# Side-chain swaps in a minibinder against a coiled coil protein

The target was a coiled coil domain-containing protein from Desulfovibrionaceae.

Target sequence: MPEREQFGVRMDEKLKKFREKIDKTKSKAEARGQDFFSKYESELGKLESKYDLARYKLSLLRKGGQSAWEELKEGVDNAFHDLKDAIGKAKEKF

Starting minibinder: MQERVIENLRKSAEVAGVDTREVREALRRAEEGIRATDDPRQVYREANKFITMLHAQARLTGKHPSPDQLEQLEGHHLEIVQLKTEAKRQ

Predicted structure:
Amino acid sequence: MPEREQFGVRMDEKLKKFREKIDKTKSKAEARGQDFFSKYESELGKLESKYDLARYKLSLLRKGGQSAWEELKEGVDNAFHDLKDAIGKAKEKF
Amino acid sequence: MQERVIENLRKSAEVAGVDTREVREALRRAEEGIRATDDPRQVYREANKFITMLHAQARLTGKHPSPDQLEQLEGHHLEIVQLKTEAKRQ
Repeated sequence: MPEREQFGVRMDEKLKKFREKIDKTKSKAEARGQDFFSKYESELGKLESKYDLARYKLSLLRKGGQSAWEELKEGVDNAFHDLKDAIGKAKEKF
Repeated sequence: MQERVIENLRKSAEVAGVDTREVREALRRAEEGIRATDDPRQVYREANKFITMLHAQARLTGKHPSPDQLEQLEGHHLEIVQLKTEAKRQ
């Protein structure tokens, strides 16, 4: 089924872009000075946790069977949406 | 279903190697919540909540599962998903 493989490839590309955005956001926070970075370090750590969860959910989807596809895809979509939202909010603060 | 899911959560906690008071307490709460319901959707929500917290604790403690440990965690999680999917078909 090329649809499932293409979904996986598309989500991998999104994860690479999210990784880049998170790294850029952390660099901007560091460049604004130690006081600023310390204030937001916990929130940046939460971005890392959401990124890790999104990667985990995608891996789970790839290893799951077809009968579980819709349940696992919903988990991926939710995790990616939550991560995208969190990155957007973090960028507003920096 | 409930006891099989609980056993998989216990195995996930062992595999992750994150033995904190927060993880132990969250596991106990998940077991209680799972045993308190016959609804497969609620069982899955309790399990998923615990697994999500387990990943967050691994990040906070700096402990990252090895590739082999991660594969085992995925296996236990997939079994829980399969149990929920089968219960949905009734």

All structures were computer models, and all binding effects were predicted from them rather than measured.

## 1. Candidate Y44H/N48Q/L78W

On this prediction, Y44H/N48Q/L78W would make binding weaker than in the starting design, which remained the current lead. Binder Leu78, on helix 4, had nestled against target Leu60, Lys63 and Leu72, while Tyr44 and Asn48, on binder helix 3, only grazed the target. The candidate could not be placed reliably. Tryptophan may have been too bulky, but that swap was not tested alone.

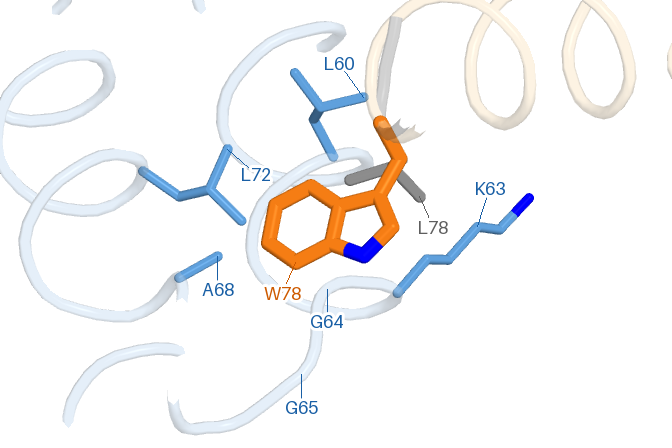
L78W laid onto the earlier pose, with the old side chain gray, the new one orange, and target residues including Leu60, Lys63 and Leu72 blue. In every panel, a dashed line is a polar contact in that particular model; the text goes by what most predictions agree on, which may be fewer bonds.

## 2. Candidate L78E

After L78E, the binder was predicted to bind more loosely, and the swap was dropped. No dependable complex emerged. Leucine's contacts with target Leu60 and Leu72 suggest a greasy site, where a carboxylate would be poorly repaid for shedding its water, even with target Lys63 nearby.

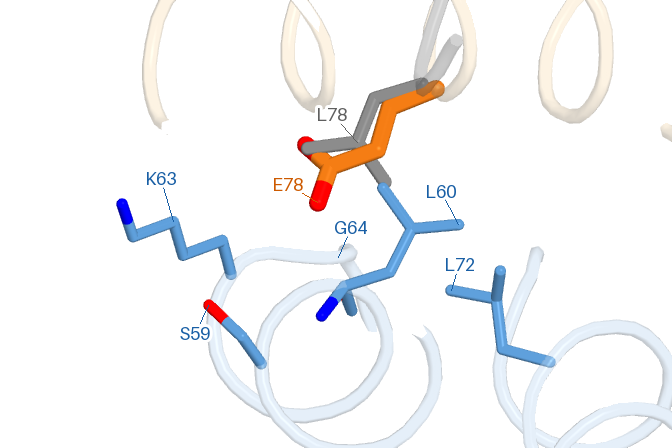
L78E laid onto the earlier pose, beside target Leu60, Lys63 and Leu72.

## 3. Candidate A56Y

Variant A56Y gave roughly unchanged predicted affinity and was not kept. Ala56, on binder helix 3, had hardly reached target Ser49, whereas tyrosine lay against target Ser49 and Lys50. The added contact brought no evident benefit.

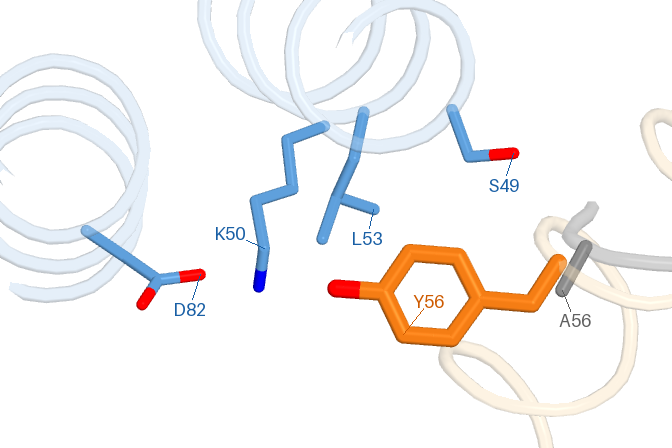
A56Y near target Ser49, Lys50 and Leu53.

## 4. Candidate L70I

As a variant of the current lead, L70I was predicted to be about equally effective and was set aside. Leu70, on binder helix 4, had rested on target Tyr56, which isoleucine only brushed. Binder Ile51 picked up that ring, perhaps offsetting this loss and the reduced packing of binder Leu78 and Val81.

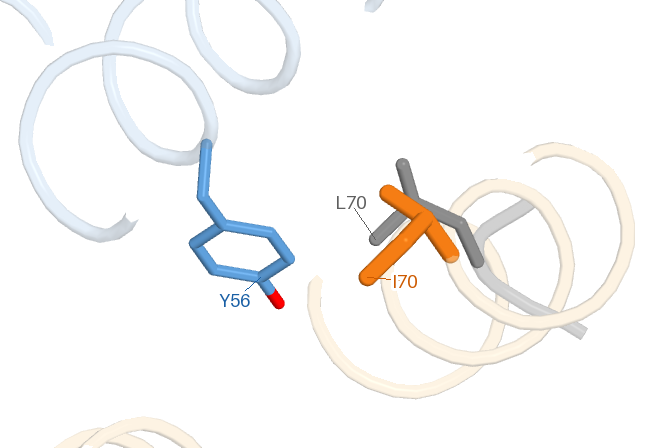
L70I beside target Tyr56.

## 5. Candidate H55M/H77K

Carrying H55M/H77K, the binder was expected to attach less firmly, so both histidines stayed. Binder His55 (helix 3) and His77 (helix 4) had both leaned on target Tyr56, with His77 also hydrogen-bonding to it and touching target Leu60. The candidate's placement was uncertain. Losing that hydrogen bond is a plausible cause, though either swap could have been responsible.

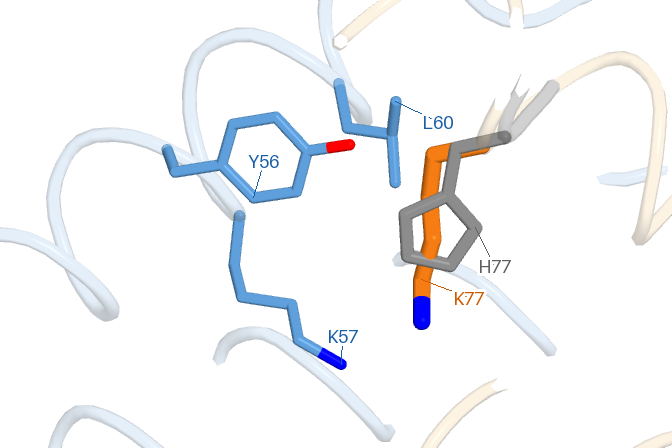
H77K laid onto the earlier pose, near target Tyr56, Lys57 and Leu60.

## 6. Candidate L70E/E74D/L78Q

With L70E/E74D/L78Q in place, the modelled binder appeared to underperform the current lead and was discarded. Glu74, on binder helix 4, had formed a hydrogen bond with target Ser59 and a salt bridge with target Lys63. Shortening it while making two contacting leucines polar probably cost both reach and hydrophobic packing, but no trustworthy structure was available to check.

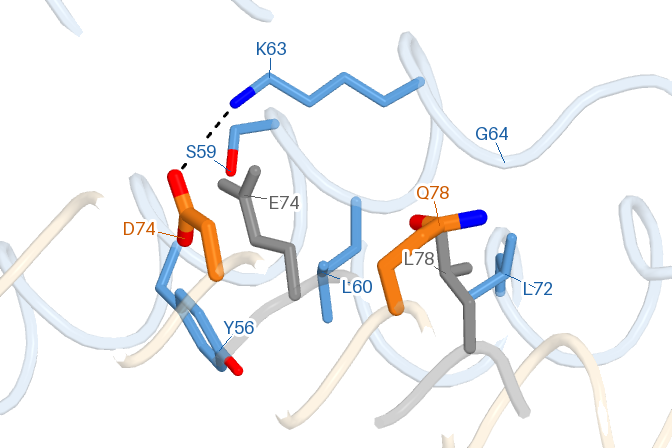
E74D/L78Q among target Tyr56, Ser59, Leu60, Lys63 and Leu72.

## 7. Candidate K84V

Variant K84V gave a large gain in predicted affinity and became the current lead. Lys84, on binder helix 4, had formed a salt bridge with target Glu71. Valine made no lasting target contact, although binder Val81 now reached target Ala68. These contacts hardly explain so large a gain, but the salt bridge was evidently dispensable.

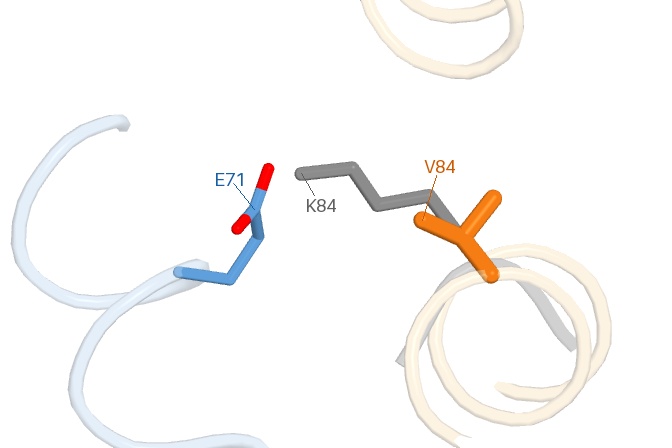
K84V near target Glu71.

## 8. Candidate Y44E/H55L

Against the current lead, Y44E/H55L was computed to be a similarly effective binder and was not adopted. Binder Tyr44 had by now settled against target Glu71, which glutamate only skimmed. Binder Leu55 preserved histidine's contact with target Tyr56, and binder Ile51 and Leu73 joined in. A nonpolar residue thus seemed acceptable at position 55, although the swaps may have offset each other.

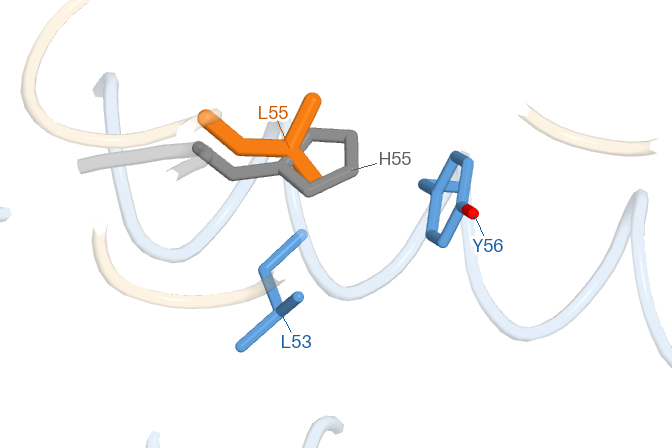
H55L beside target Leu53 and Tyr56.

## 9. Candidate H55F/V84I/T85V

Carrying H55F/V84I/T85V, the binder was predicted to attach far more firmly and became the current lead. Where binder His55 had engaged only target Tyr56, phenylalanine spread across target Asp52, Leu53 and Tyr56. Binder Ile51, Thr52 and Leu73 also closed onto this patch, while Ile84 and Val85, on binder helix 4, made only glancing contact. The larger, nonpolar ring is an attractive explanation, but the gain belongs to the three swaps together.

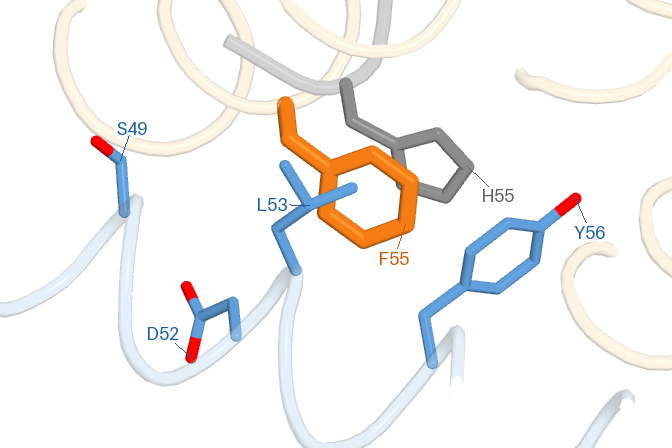
H55F beside target Asp52, Leu53 and Tyr56.

## 10. Candidate F55R/E71R

With F55R/E71R in place, the binder fell short of the current lead in the model and was dropped. Binder Arg55 formed a salt bridge with target Asp52 but gave up target Leu53, and binder Ile51 and Leu73 left target Tyr56. Position 71, on binder helix 4, had little contact before or after. A charge pair seemed a poor trade for hydrophobic packing.

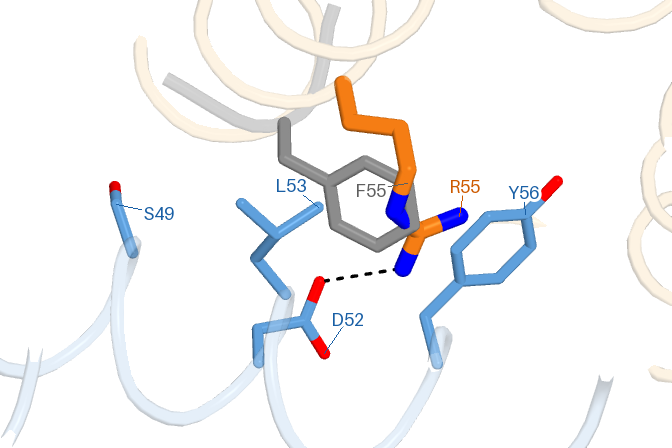
F55R beside target Asp52, Leu53 and Tyr56.

## 11. Candidate L78F

On this prediction, L78F would leave binding about the same, so leucine stayed. Binder Phe78 retained contact with target Leu60 and Lys63 and exchanged target Leu72 for Gly64. Alongside L78E, this suggests that the site favored nonpolar character while allowing some freedom of shape.

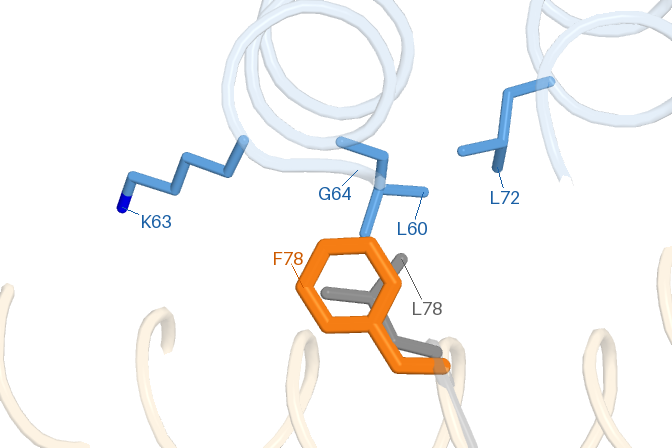
L78F among target Leu60, Lys63, Gly64 and Leu72.

## 12. Candidate F55Y/L73D/Q82M

After F55Y/L73D/Q82M, the binder was expected to bind much more loosely and was rejected. No reliable arrangement was found. On binder helix 4, Leu73 had lain against target Tyr56, and Gln82 had hydrogen-bonded to target Ser67. Aspartate introduced charge at a nonpolar contact, methionine lacked glutamine's amide, and tyrosine added a hydroxyl to binder Phe55. Any of these could have hurt.

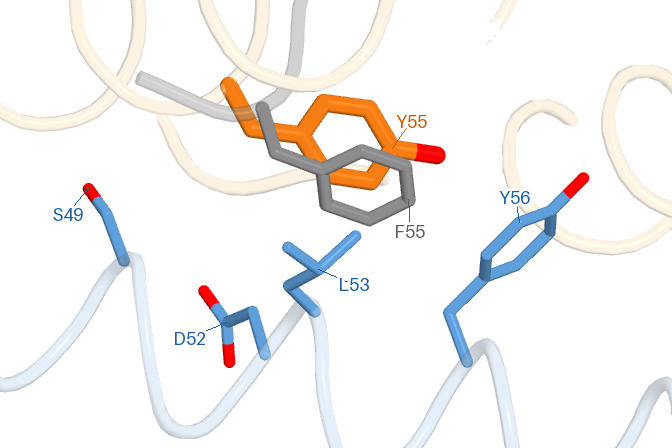
F55Y beside target Asp52, Leu53 and Tyr56.

## 13. Candidate H77L

Variant H77L gave a large loss of predicted affinity, so histidine was retained. Binder Leu77 still touched target Tyr56 and Leu60 but could not hydrogen-bond to the tyrosine. Because this swap came alone, it points to that bond as important, although binder Ile51 and Val81 also lost some packing.

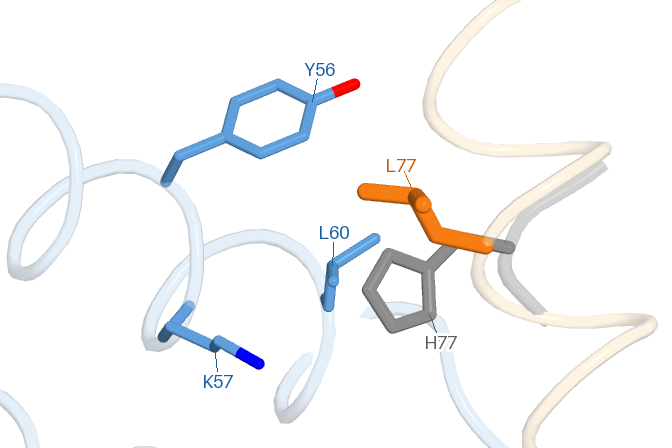
H77L near target Tyr56, Lys57 and Leu60.

## 14. Candidate Y44A/A56L

As a variant of the current lead, Y44A/A56L was a stronger predicted binder and replaced it. Binder Leu56 reached target Lys46 and Ser49. Binder Ala44 largely withdrew from target Glu71, while binder Val85 settled onto that glutamate and target Ala68. Leucine may have suited the lysine's hydrocarbon stem, which tyrosine in A56Y had not engaged, but neither swap was isolated.

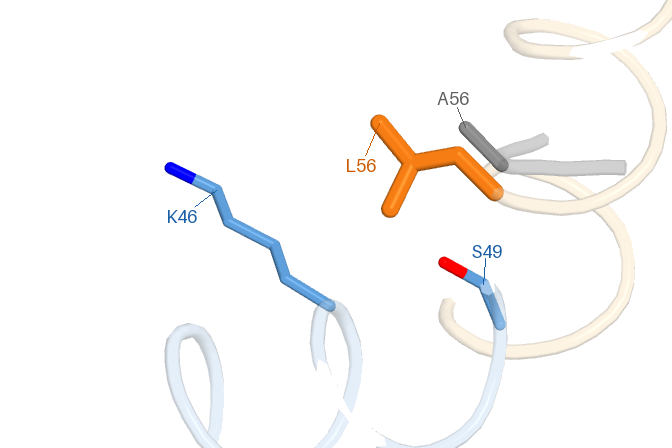
A56L beside target Lys46 and Ser49.

## 15. Candidate N48D/T52A

Carrying N48D/T52A, the binder was predicted to attach about as firmly, and neither swap was kept. On binder helix 3, Asp48 turned a hydrogen bond with target Lys57 into a salt bridge, while position 52 remained at the fringe of target Leu53. The lysine seemed to accept either a neutral or a charged partner.

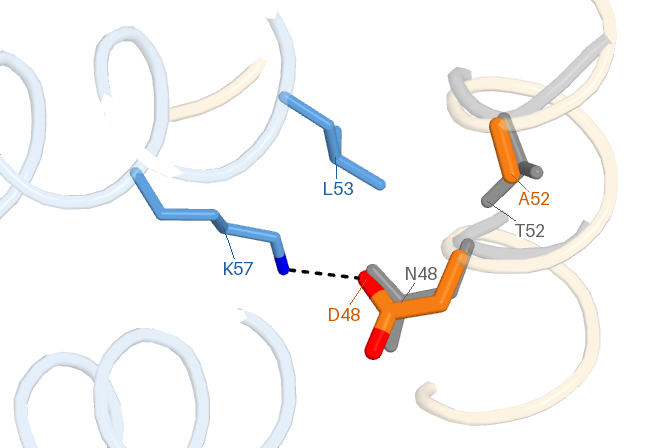
N48D/T52A near target Leu53 and Lys57.

## 16. Candidate E74D/Q82S/V85N

With E74D/Q82S/V85N in place, the modelled binder fell far behind the current lead and was discarded. Binder Asp74 kept the salt bridge to target Lys63 but lost target Tyr56 and Ser59. Binder Ser82 missed target Ser67, while binder Asn85 traded valine's packing for a hydrogen bond to that target serine's backbone. Shorter reach plausibly contributed, though the effects could not be separated.

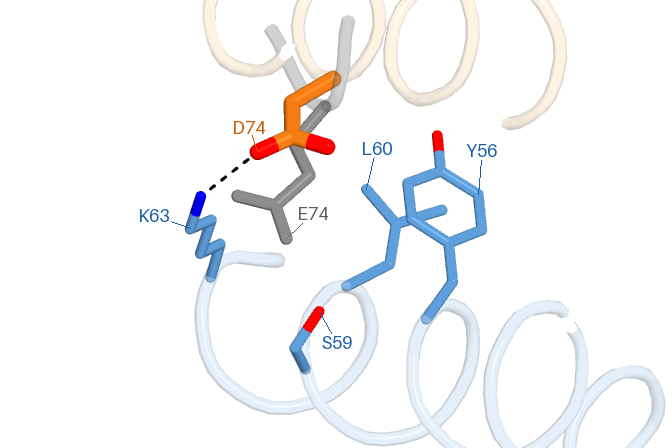
E74D among target Tyr56, Ser59, Leu60 and Lys63.

## 17. Candidate F55Y/L56A/E74K

On this prediction, F55Y/L56A/E74K would make binding much weaker, so the current lead stood. Binder Lys74 lay along the same surface as glutamate, but without the hydrogen bond to target Ser59 or the salt bridge to target Lys63, which paired with binder Glu71 instead. Binder Tyr55 lost target Asp52, and binder Ala56 lost target Lys46. Charge reversal and reduced packing may both have mattered.

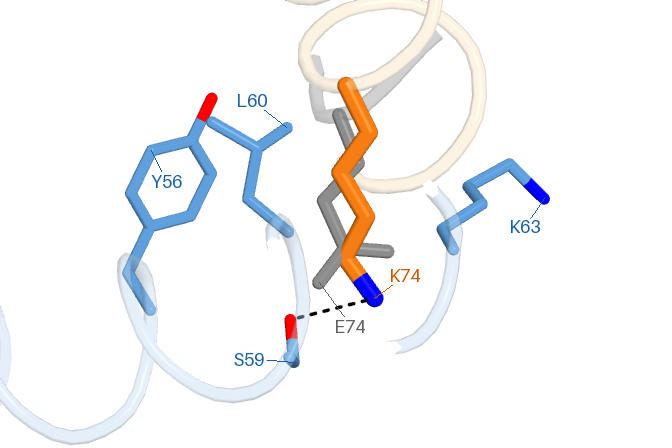
E74K among target Tyr56, Ser59, Leu60 and Lys63.

## What this target wants from a binder

The best design was candidate 14, which carried Y44A/H55F/A56L/K84I/T85V relative to the start. It was predicted to bind far better than the start, with a confidently modelled interface.

Final sequence: MQERVIENLRKSAEVAGVDTREVREALRRAEEGIRATDDPRQVAREANKFITMLFLQARLTGKHPSPDQLEQLEGHHLEIVQLIVEAKRQ

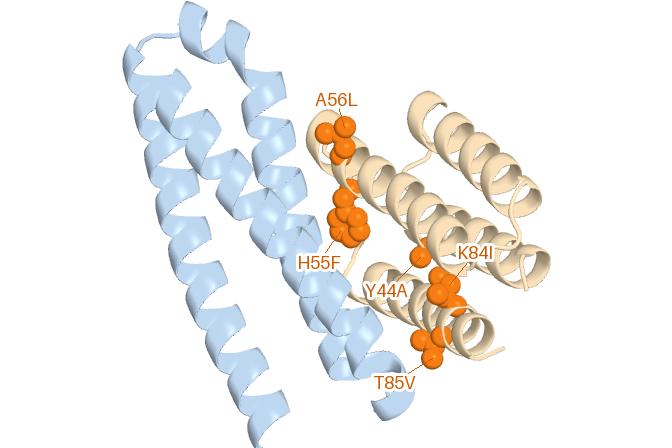
The final complex, with the target pale blue, the binder pale orange, and side chains that differ from the start as orange spheres.

The predictions favored binder helices 3 and 4 covering target Leu53, Tyr56, Leu60 and Leu72. On the binder, that meant phenylalanine at 55 and leucine or phenylalanine at 78, supported by Leu73 and Val81. They also favored well-placed polar groups: binder His77 bonding to target Tyr56, and binder Glu74 reaching target Ser59 and Lys63, although Glu74 was only varied alongside other swaps. Binder Arg59, paired with target Glu48 and Asp52, was never varied.

Toward the binder's edges, the predictions preferred a branched nonpolar residue over lysine at 84. Ala44, Leu56, Gln82 and Val85 were supported only by combined swaps.

The clearest things to avoid in the binder were an acid at 78 and loss of hydrogen bonding at 77. Less directly, the predictions disfavored shortening Glu74, reversing its charge, or placing charge at 55 or 73.